# Mutating a minibinder against a VOC family protein

The target, a VOC family protein from a Candidatus Woesearchaeota archaeon: MFNKIDYLMLHTNNIERSINFYNHTLGFKIKFKSDAWSELETGTTTLALHFTKETVNPSKFISFGFGVEDIHDIFNKLMASGARLNTNIKEEGDLLIASFKDPDGHIFWVAQQLIKLEKKD

The starting design, an 88-residue minibinder: SEEEEDEEFSYTMNIDLEEEEDENGNERYGVKIKVRIKDNDDDDDDDEKGEFEYEKYDLDDLDEINEIVDEVRREVRERIRELKARKQ

Modelled complex:
């Protein structure tokens, strides 16, 4: 029986650049690092980076998402870092969302909950 | 990387992106960018070492926004280089 996504793997032509983005720009802790494969901690799911010499052609139909506390602050930090804006901040139901591309062109979303659940701080 | 802050200077960028729809539903974009450059060695915060703003309107898409932000990031690096030169 499956119970969770253990890892998400991204291909990259430049593993050090990709590590720098997810570790330094996004703040995820390095779990394992090598020239061909690296892993970053995001909580219950490992973000894995796999080096390839092939051209990386990211799908526009597959993406991943991160929850954030302040989407406007994150937006400014990502743009200042050189991340490419893909979808501007917009309201979708009870969320504010936006999407960006990482250095290899992989699409990710950031989302801020607008309405806190009543049973939470 | 432009996120790289040396120990001597740092900067912040505040990006205010505007979207408008014309009567036909076509998206038009505008952006205002405010930059503050700080000398990390200066304990007196009354003196900002560089502030500037950039704005542009009536843009067609987000690719133009991305290119404008890239231009501003290059300008920040240029200004930091000039500030370093004046300090020795």
């Amino acid at each position: 029986m499956f119970n969770k996504i253990d890892y998400l793997m991204l291909h990259t032509n430049n593993i050090e650049r990709s590590i720098n983005f997810y570790n330094h720009t996004l703040g995820f802790k390095i779990k394992f690092k090598s020239d061909a494969w690296s892993e970053l901690e995001t909580g219950t799911t490992t973000l894995a980076l796999h080096f390839t010499k092939e051209t990386v052609n990211p799908s526009k139909f597959i993406s991943f998402g991160f929850g954030v506390e302040d989407i406007h602050d994150i937006f400014n930090k990502l743009m200042a870092s050189g991340a490419r804006l893909n979808t501007n901040i917009k309201e979708e139901g009870d969320l504010l969302i936006a999407s960006f591309k990482d250095p290899d062109g992989h699409i990710f979303w950031v989302a801020q909950q607008l309405i806190k659940l009543e049973k939470k701080d | 990387s432009e996120e790289e802050e040396d120990e001597e200077f740092s900067y912040t960028m505040n990006i205010d992106l505007e979207e408008e729809e014309d009567e036909n539903g076509n998206e038009r974009y505008g952006v205002k960018i405010k930059v503050r450059i700080k000398d990390n060695d200066d304990d007196d915060d009354d003196d900002e070492k560089g502030e500037f703003e950039y704005e542009k309107y009536d843009l067609d898409d987000l690719d133009e926004i991305n290119e404008i932000v890239d231009e501003v990031r290059r300008e920040v690096r240029e200004r930091i280089r000039e500030l370093k030169a004046r300090k020795q």

The site ran from target Phe75 to Asn88, covering the end of a helix, a turn and a short strand. On the binder's first strand, Met13 and Ile15 covered target Phe75, Met79 and Ala80, while Leu17 and Glu19 met target Asn88. The binder's helix laid Leu62, Asn66 and Asp70 along the target strand, Val69 against target Met79, and Arg73 by the turn.

All structures and binding effects were computed by a prediction model, not measured. Each variant was compared with its parent sequence, the best design up to that point. Residues belong to the binder unless marked as the target's.

## 1. E3D/L17K/D70S

Mutant E3D/L17K/D70S had greatly diminished predicted binding and could not be placed reliably on the target. Ser70 could not reproduce the salt bridge from Asp70 to target Arg84, and Lys17 put a charge where leucine had rested on target Asn88. Either may have contributed.

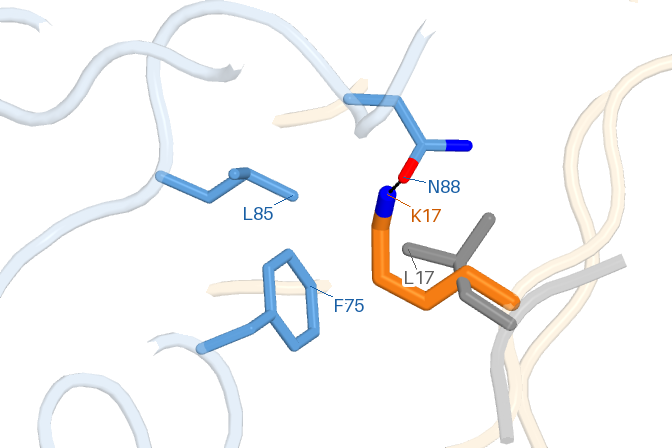
L17K beside target Phe75, Leu85 and Asn88, with the old side chain gray, the new one orange and target residues blue. Here and below, any dashes link polar atoms that lie close in one sampled model; the discussion ignores those that don't recur across predictions.

## 2. I15V/R28K/V69G

Introducing I15V/R28K/V69G gave an improvement in predicted binding, and this became the parent sequence. Val15 kept isoleucine's contacts, Gly69 gave up target Met79, and Lys28 made no lasting contact. Met13 now reached target Met79, Asn66 gained a backbone hydrogen bond to target Arg84, and Arg73 moved its hydrogen bond from the backbone of target Ala80 to that of Met79. Smaller side chains may have let the surfaces settle together.

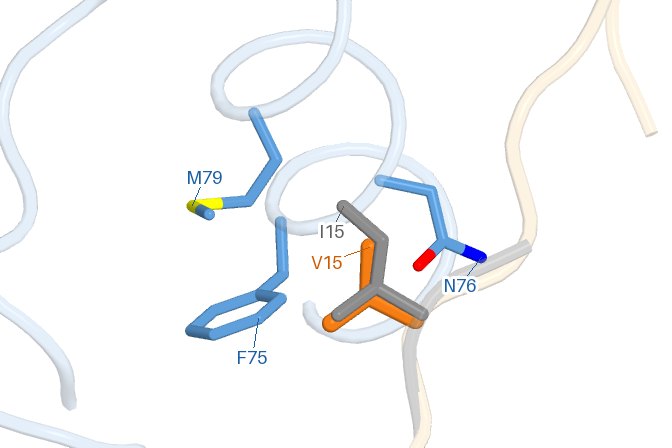
I15V with target Phe75, Asn76 and Met79.

## 3. E2N/L17K/I65S

Owing to E2N/L17K/I65S, the modelled complex weakened sharply, leaving no dependable pose. Lys17 was again a suspect, but Ser65 also removed a hydrophobic side chain that had grazed target Met79 and Leu85.

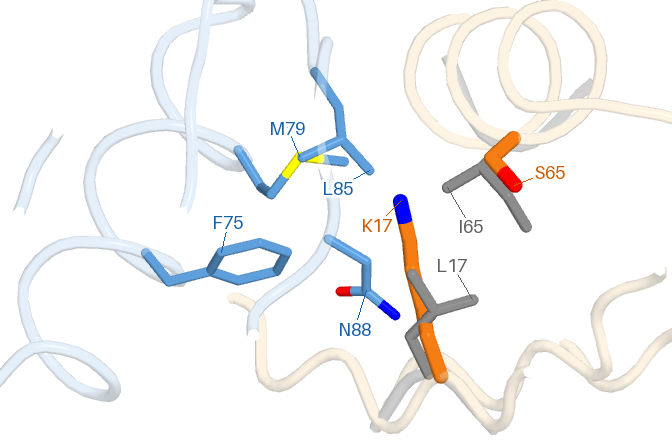
L17K and I65S with target Phe75, Met79, Leu85 and Asn88.

## 4. M13V/V15Q/N66E

When M13V/V15Q/N66E was made, the binder was predicted to bind far worse, and its placement became uncertain. Polar glutamine probably suited target Phe75 and Met79 poorly. However, the variant also shortened residue 13 and replaced the hydrogen-bonding amide of Asn66 with a carboxylate.

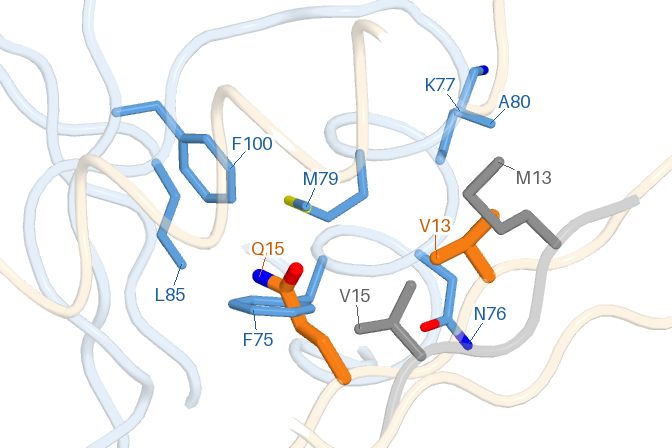
V15Q and M13V laid onto the parent's pose, near target Phe75, Asn76, Met79 and Ala80.

## 5. Y11L/I65G/N66I

With Y11L/I65G/N66I, the modelled complex seemed much more loosely bound, with no trustworthy arrangement. Tyr11 and Asn66 had hydrogen-bonded to the backbone of target Ala80 and Leu85, respectively. Hydrocarbon side chains cannot make such bonds, and glycine may also have destabilized the binder's helix.

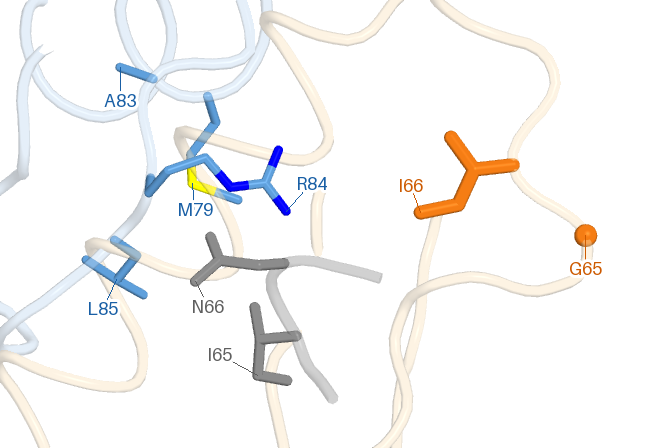
N66I and I65G laid onto the parent's pose, near target Met79, Arg84 and Leu85.

## 6. M13F/L17F/L62E

M13F/L17F/L62E was predicted to disfavor complex formation. Phe13 kept methionine's partners, Phe17 added target Phe75, and Glu62 spread along target Leu85 to Asn88, bonding to the latter's backbone. Yet Glu19 lost its hydrogen bond to target Asn88, and Asn66 its backbone bond to target Arg84. The new contacts perhaps could not repay these losses and the cost of partly burying a charge.

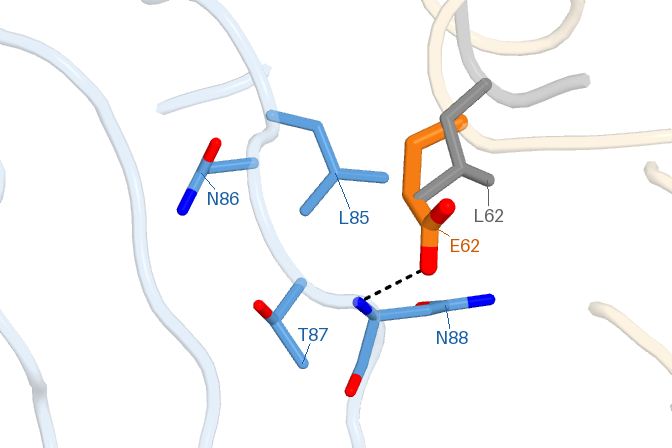
L62E with target Leu85, Asn86, Thr87 and Asn88.

## 7. D6F/N14I/N66D

Mutant D6F/N14I/N66D showed much diminished computed binding. Asp66 formed a salt bridge with target Arg84 and retained a bond to the backbone of target Leu85, but stopped packing against that leucine. The binder shifted, and Leu62 left target Thr87. Although positions 6 and 14 made little or no contact, their mutations could not be excluded as causes.

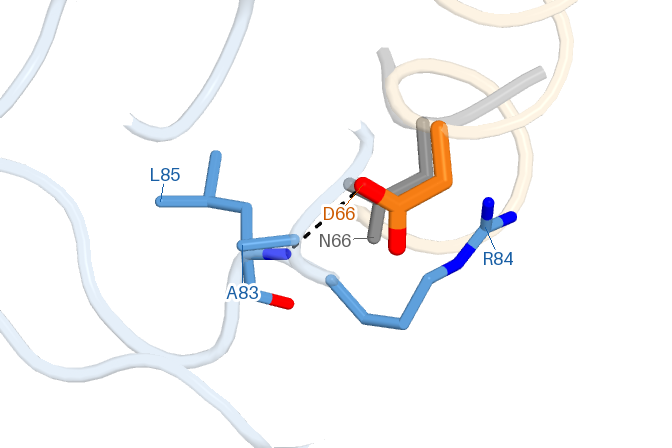
N66D with target Ala83, Arg84 and Leu85.

## 8. E2D/M13I/N14T

Introducing E2D/M13I/N14T brought a decline in predicted binding. Ile13 held target Ala80 but lost Met79, and the backbone bond from Asn66 to target Arg84 disappeared. Positions 2 and 14 stayed peripheral. Branched isoleucine may have lacked the reach of the longer, more flexible methionine.

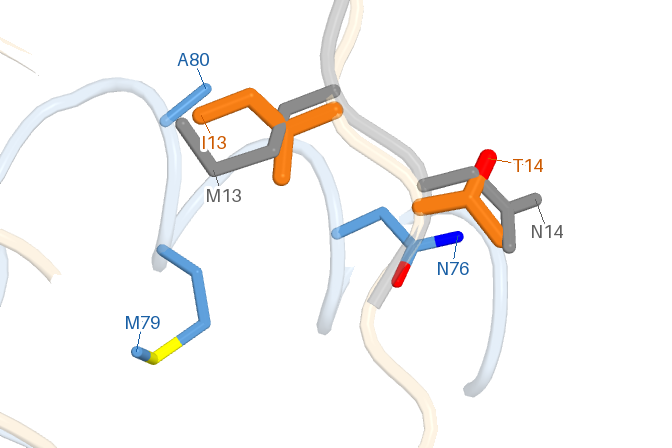
M13I and N14T with target Asn76, Met79 and Ala80.

## 9. E2Y/M13A/D70V

Owing to E2Y/M13A/D70V, the predicted complex weakened greatly. Ala13 only brushed the target helix, and Val70 abandoned the salt bridge to target Arg84. Tyr2 found a hydrogen bond to target Asn20, outside the main site, which apparently did not offset the losses at the center.

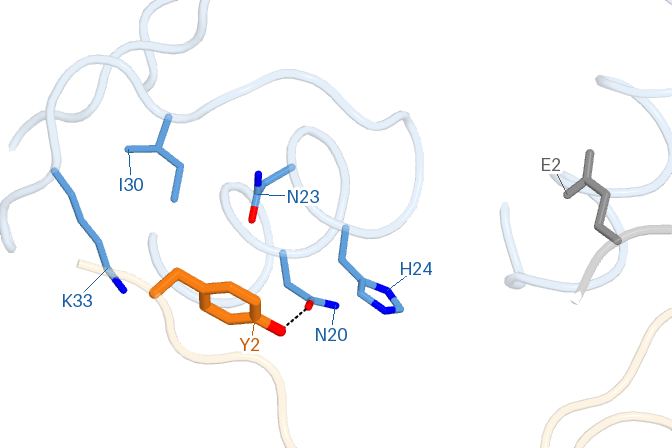
E2Y near target Asn20, Asn23 and His24, with the old binder laid onto the new pose.

## 10. E19N/L62M/N66Y

Once E19N/L62M/N66Y was made, the binder was expected to bind far worse. Tyr66 leaned on target Arg84 without asparagine's hydrogen bonds, Met62 lost target Thr87, and Asn19 scarcely reached target Asn88. Leu17 gained a backbone bond to target Asn88, but the Asp70 salt bridge broke, perhaps because the bulky tyrosine intruded.

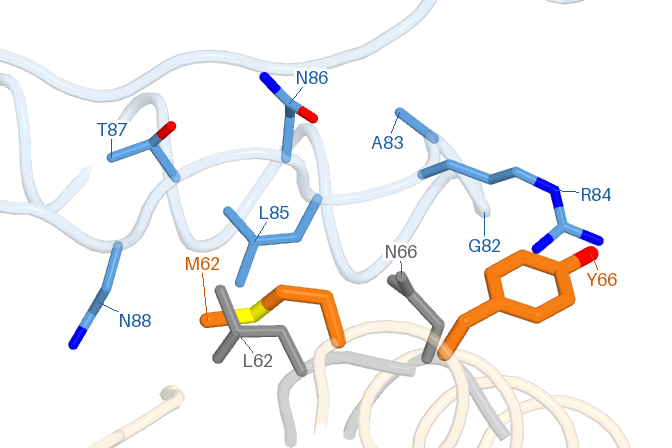
N66Y and L62M along target Gly82 to Asn88.

## 11. L17D/E19S/E67M

With L17D/E19S/E67M, the computed complex seemed far more loosely bound. Asp17 replaced leucine's packing against target Asn88 with a hydrogen bond, while the short Ser19 lost its own bond there. Met67 remained marginal. In effect a hydrogen bond had moved and a nonpolar contact had vanished, which may explain the decline.

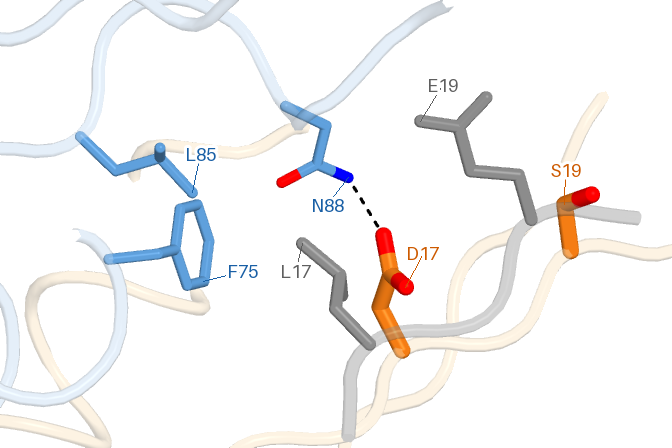
L17D and E19S with target Phe75, Leu85 and Asn88.

## 12. E2P/Y11F/N66I

E2P/Y11F/N66I strongly disfavored complex formation in the prediction. Phe11 and Ile66 still lay against the same target residues, but neither bonded to the target backbone. Pro2 touched target His24, and Leu62 lost target Thr87. This suggested that packing could not substitute for the polar groups at 11 and 66, though their roles were not separated.

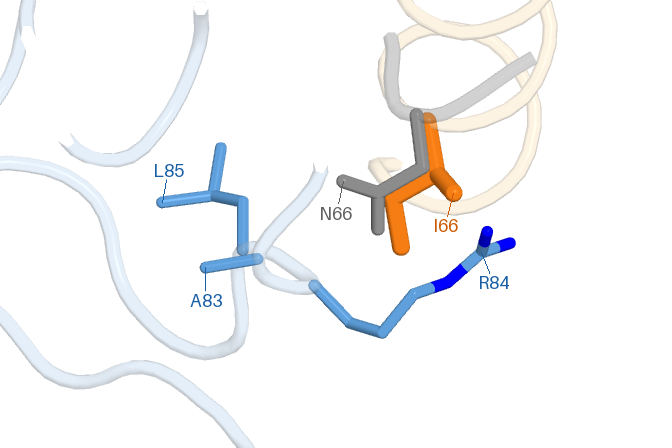
N66I with target Ala83, Arg84 and Leu85.

## 13. N14F/N66R/E67S

Mutant N14F/N66R/E67S had severely diminished predicted binding and no reliable placement. Asn14 and Glu67 had only skimmed the target, so Arg66 was the likeliest cause: it put a long, positive side chain near target Arg84, where a compact amide had fitted.

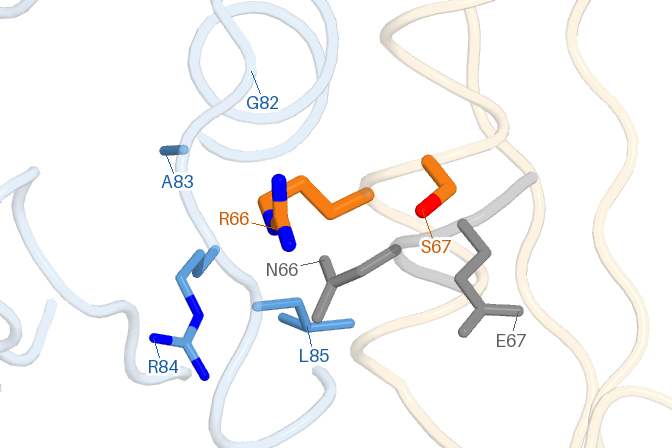
N66R and E67S with target Gly82 to Leu85.

## 14. N14F/V15I/N66R

Introducing N14F/V15I/N66R produced a steep decline in predicted binding, again without a credible pose. Glu67 was intact this time, which pointed toward the shared N14F/N66R pair without distinguishing its members.

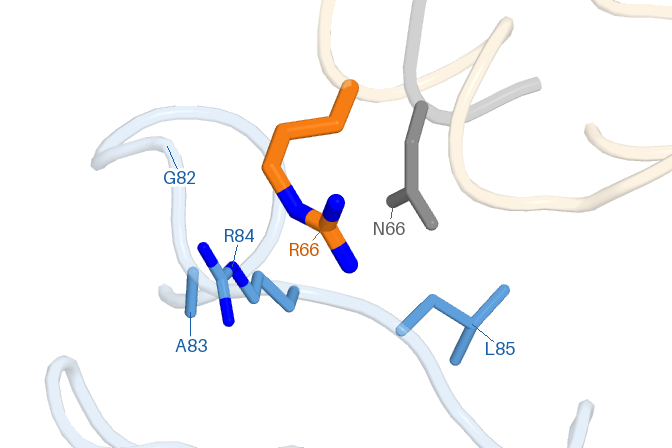
N66R with target Gly82, Ala83, Arg84 and Leu85.

## 15. V31I/G50D/V76A

Owing to V31I/G50D/V76A, the modelled complex strengthened, and this became the parent sequence. The mutations lay in the binder's second strand, third strand and helix, respectively. None of these positions held the target steadily before or after, so contacts did not explain the gain. An effect on the binder's own fold was possible.

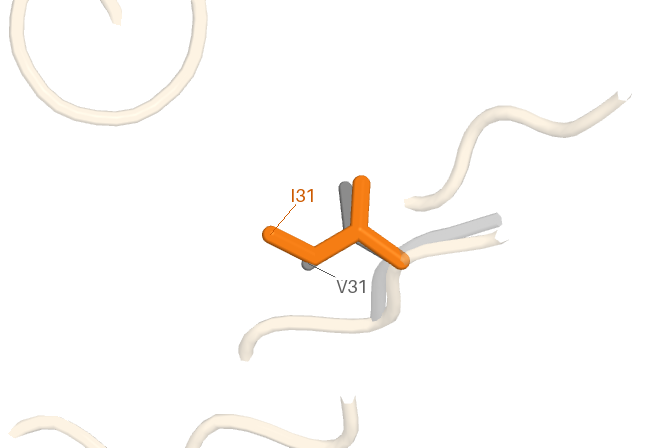
V31I, with no target residue near enough to draw.

## 16. V15I/I31V/A76V

When V15I/I31V/A76V was made, the binder was predicted to bind worse. All three mutations restored starting residues. Ile15 kept valine's contacts and positions 31 and 76 stayed off the interface, but Met13 lost target Met79. That contact had first appeared alongside Val15, hinting that the smaller neighbor left room for methionine, although no variant tested it alone.

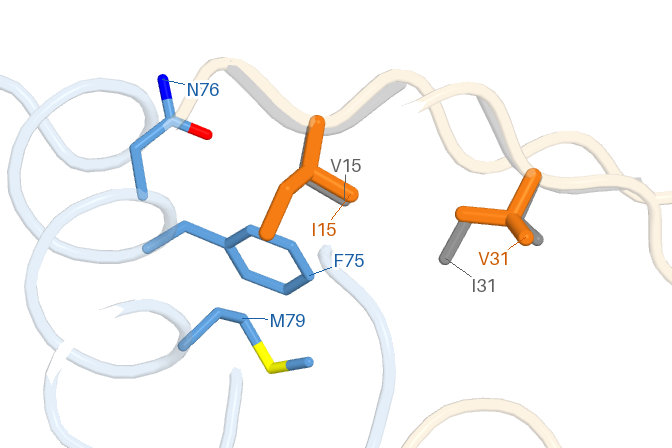
V15I and I31V, with target Phe75, Asn76 and Met79.

## 17. N14R/E19D/E67D

With N14R/E19D/E67D, the predicted complex seemed much more loosely bound. The replaced residues had touched the target only lightly in this parent sequence. Arg14 and Asp19 made no lasting contact, and Asp67 grazed target Leu117 as the binder shifted. Tyr11 lost its packing against target Ala80, and Met13 against target Met79. The contacts did not reveal why the binder moved.

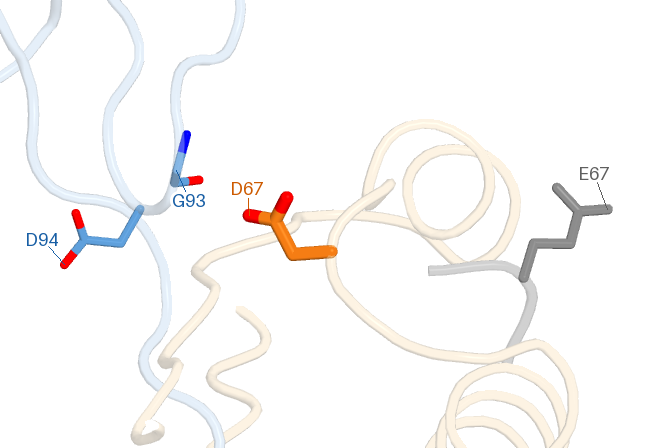
E67D near target Gly93 and Asp94, with the old binder laid onto the new pose.

## 18. M13Y/I65E/N66G

M13Y/I65E/N66G was computed to disfavor complex formation heavily, and no convincing pose emerged. Gly66 removed the side chain that had gripped the target strand, Glu65 brought a charge near hydrophobic target Met79 and Leu85, and Tyr13 added bulk against the target helix. Any of these could have mattered.

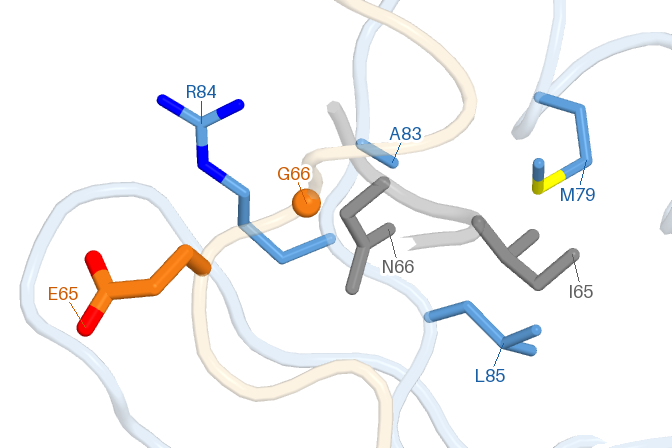
N66G and I65E with target Met79, Ala83, Arg84 and Leu85.

## The final design

The best design was variant 15, which carried I15V/R28K/V31I/G50D/V69G/V76A: SEEEEDEEFSYTMNVDLEEEEDENGNEKYGIKIKVRIKDNDDDDDDDEKDEFEYEKYDLDDLDEINEIGDEVRREARERIRELKARKQ

It was predicted to bind better than the starting design, and its interface was modelled with confidence.

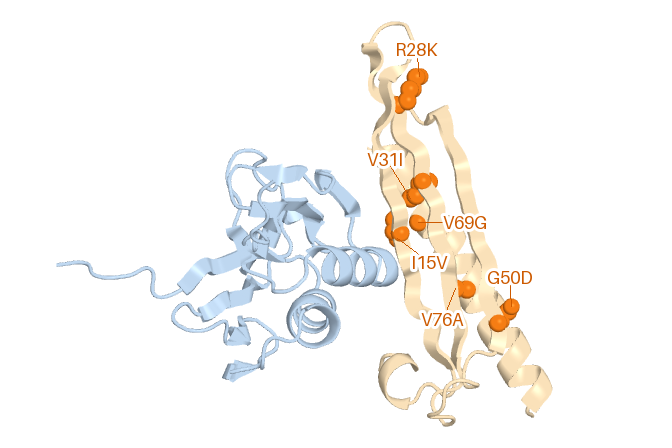
The final complex, with the target pale blue, the binder pale orange and side chains that differ from the start as orange spheres.

## What this target wants from a binder

Because mutations always came in groups, preferences at single positions remained inferences. Against the target helix, the predictions favored moderately sized nonpolar side chains: flexible Met13 on target Met79 and Ala80, and compact Val15 on target Phe75 and Met79, with a backbone bond to target Asn76. Tyr11 supplied a hydroxyl for the backbone of target Ala80, and Arg73 covered target Ala80 and Gly82.

Along the target strand, they favored a small, neutral amide at 66 that could both pack and bond to the backbone of target Leu85. Every variant that replaced Asn66 fared far worse. Around it, they favored acidic Asp70 opposite target Arg84, Leu62 on target Leu85 and Thr87, and Leu17 on target Asn88.

The predictions argued against charges at 17, 62 or 66, against losing the hydrophobic side chain at 65, and against shortening Met13 or Glu19. Extra contacts did not rescue variants that disturbed these positions. The favored designs preserved this core, trimmed side chains near target Met79 and varied residues away from the interface.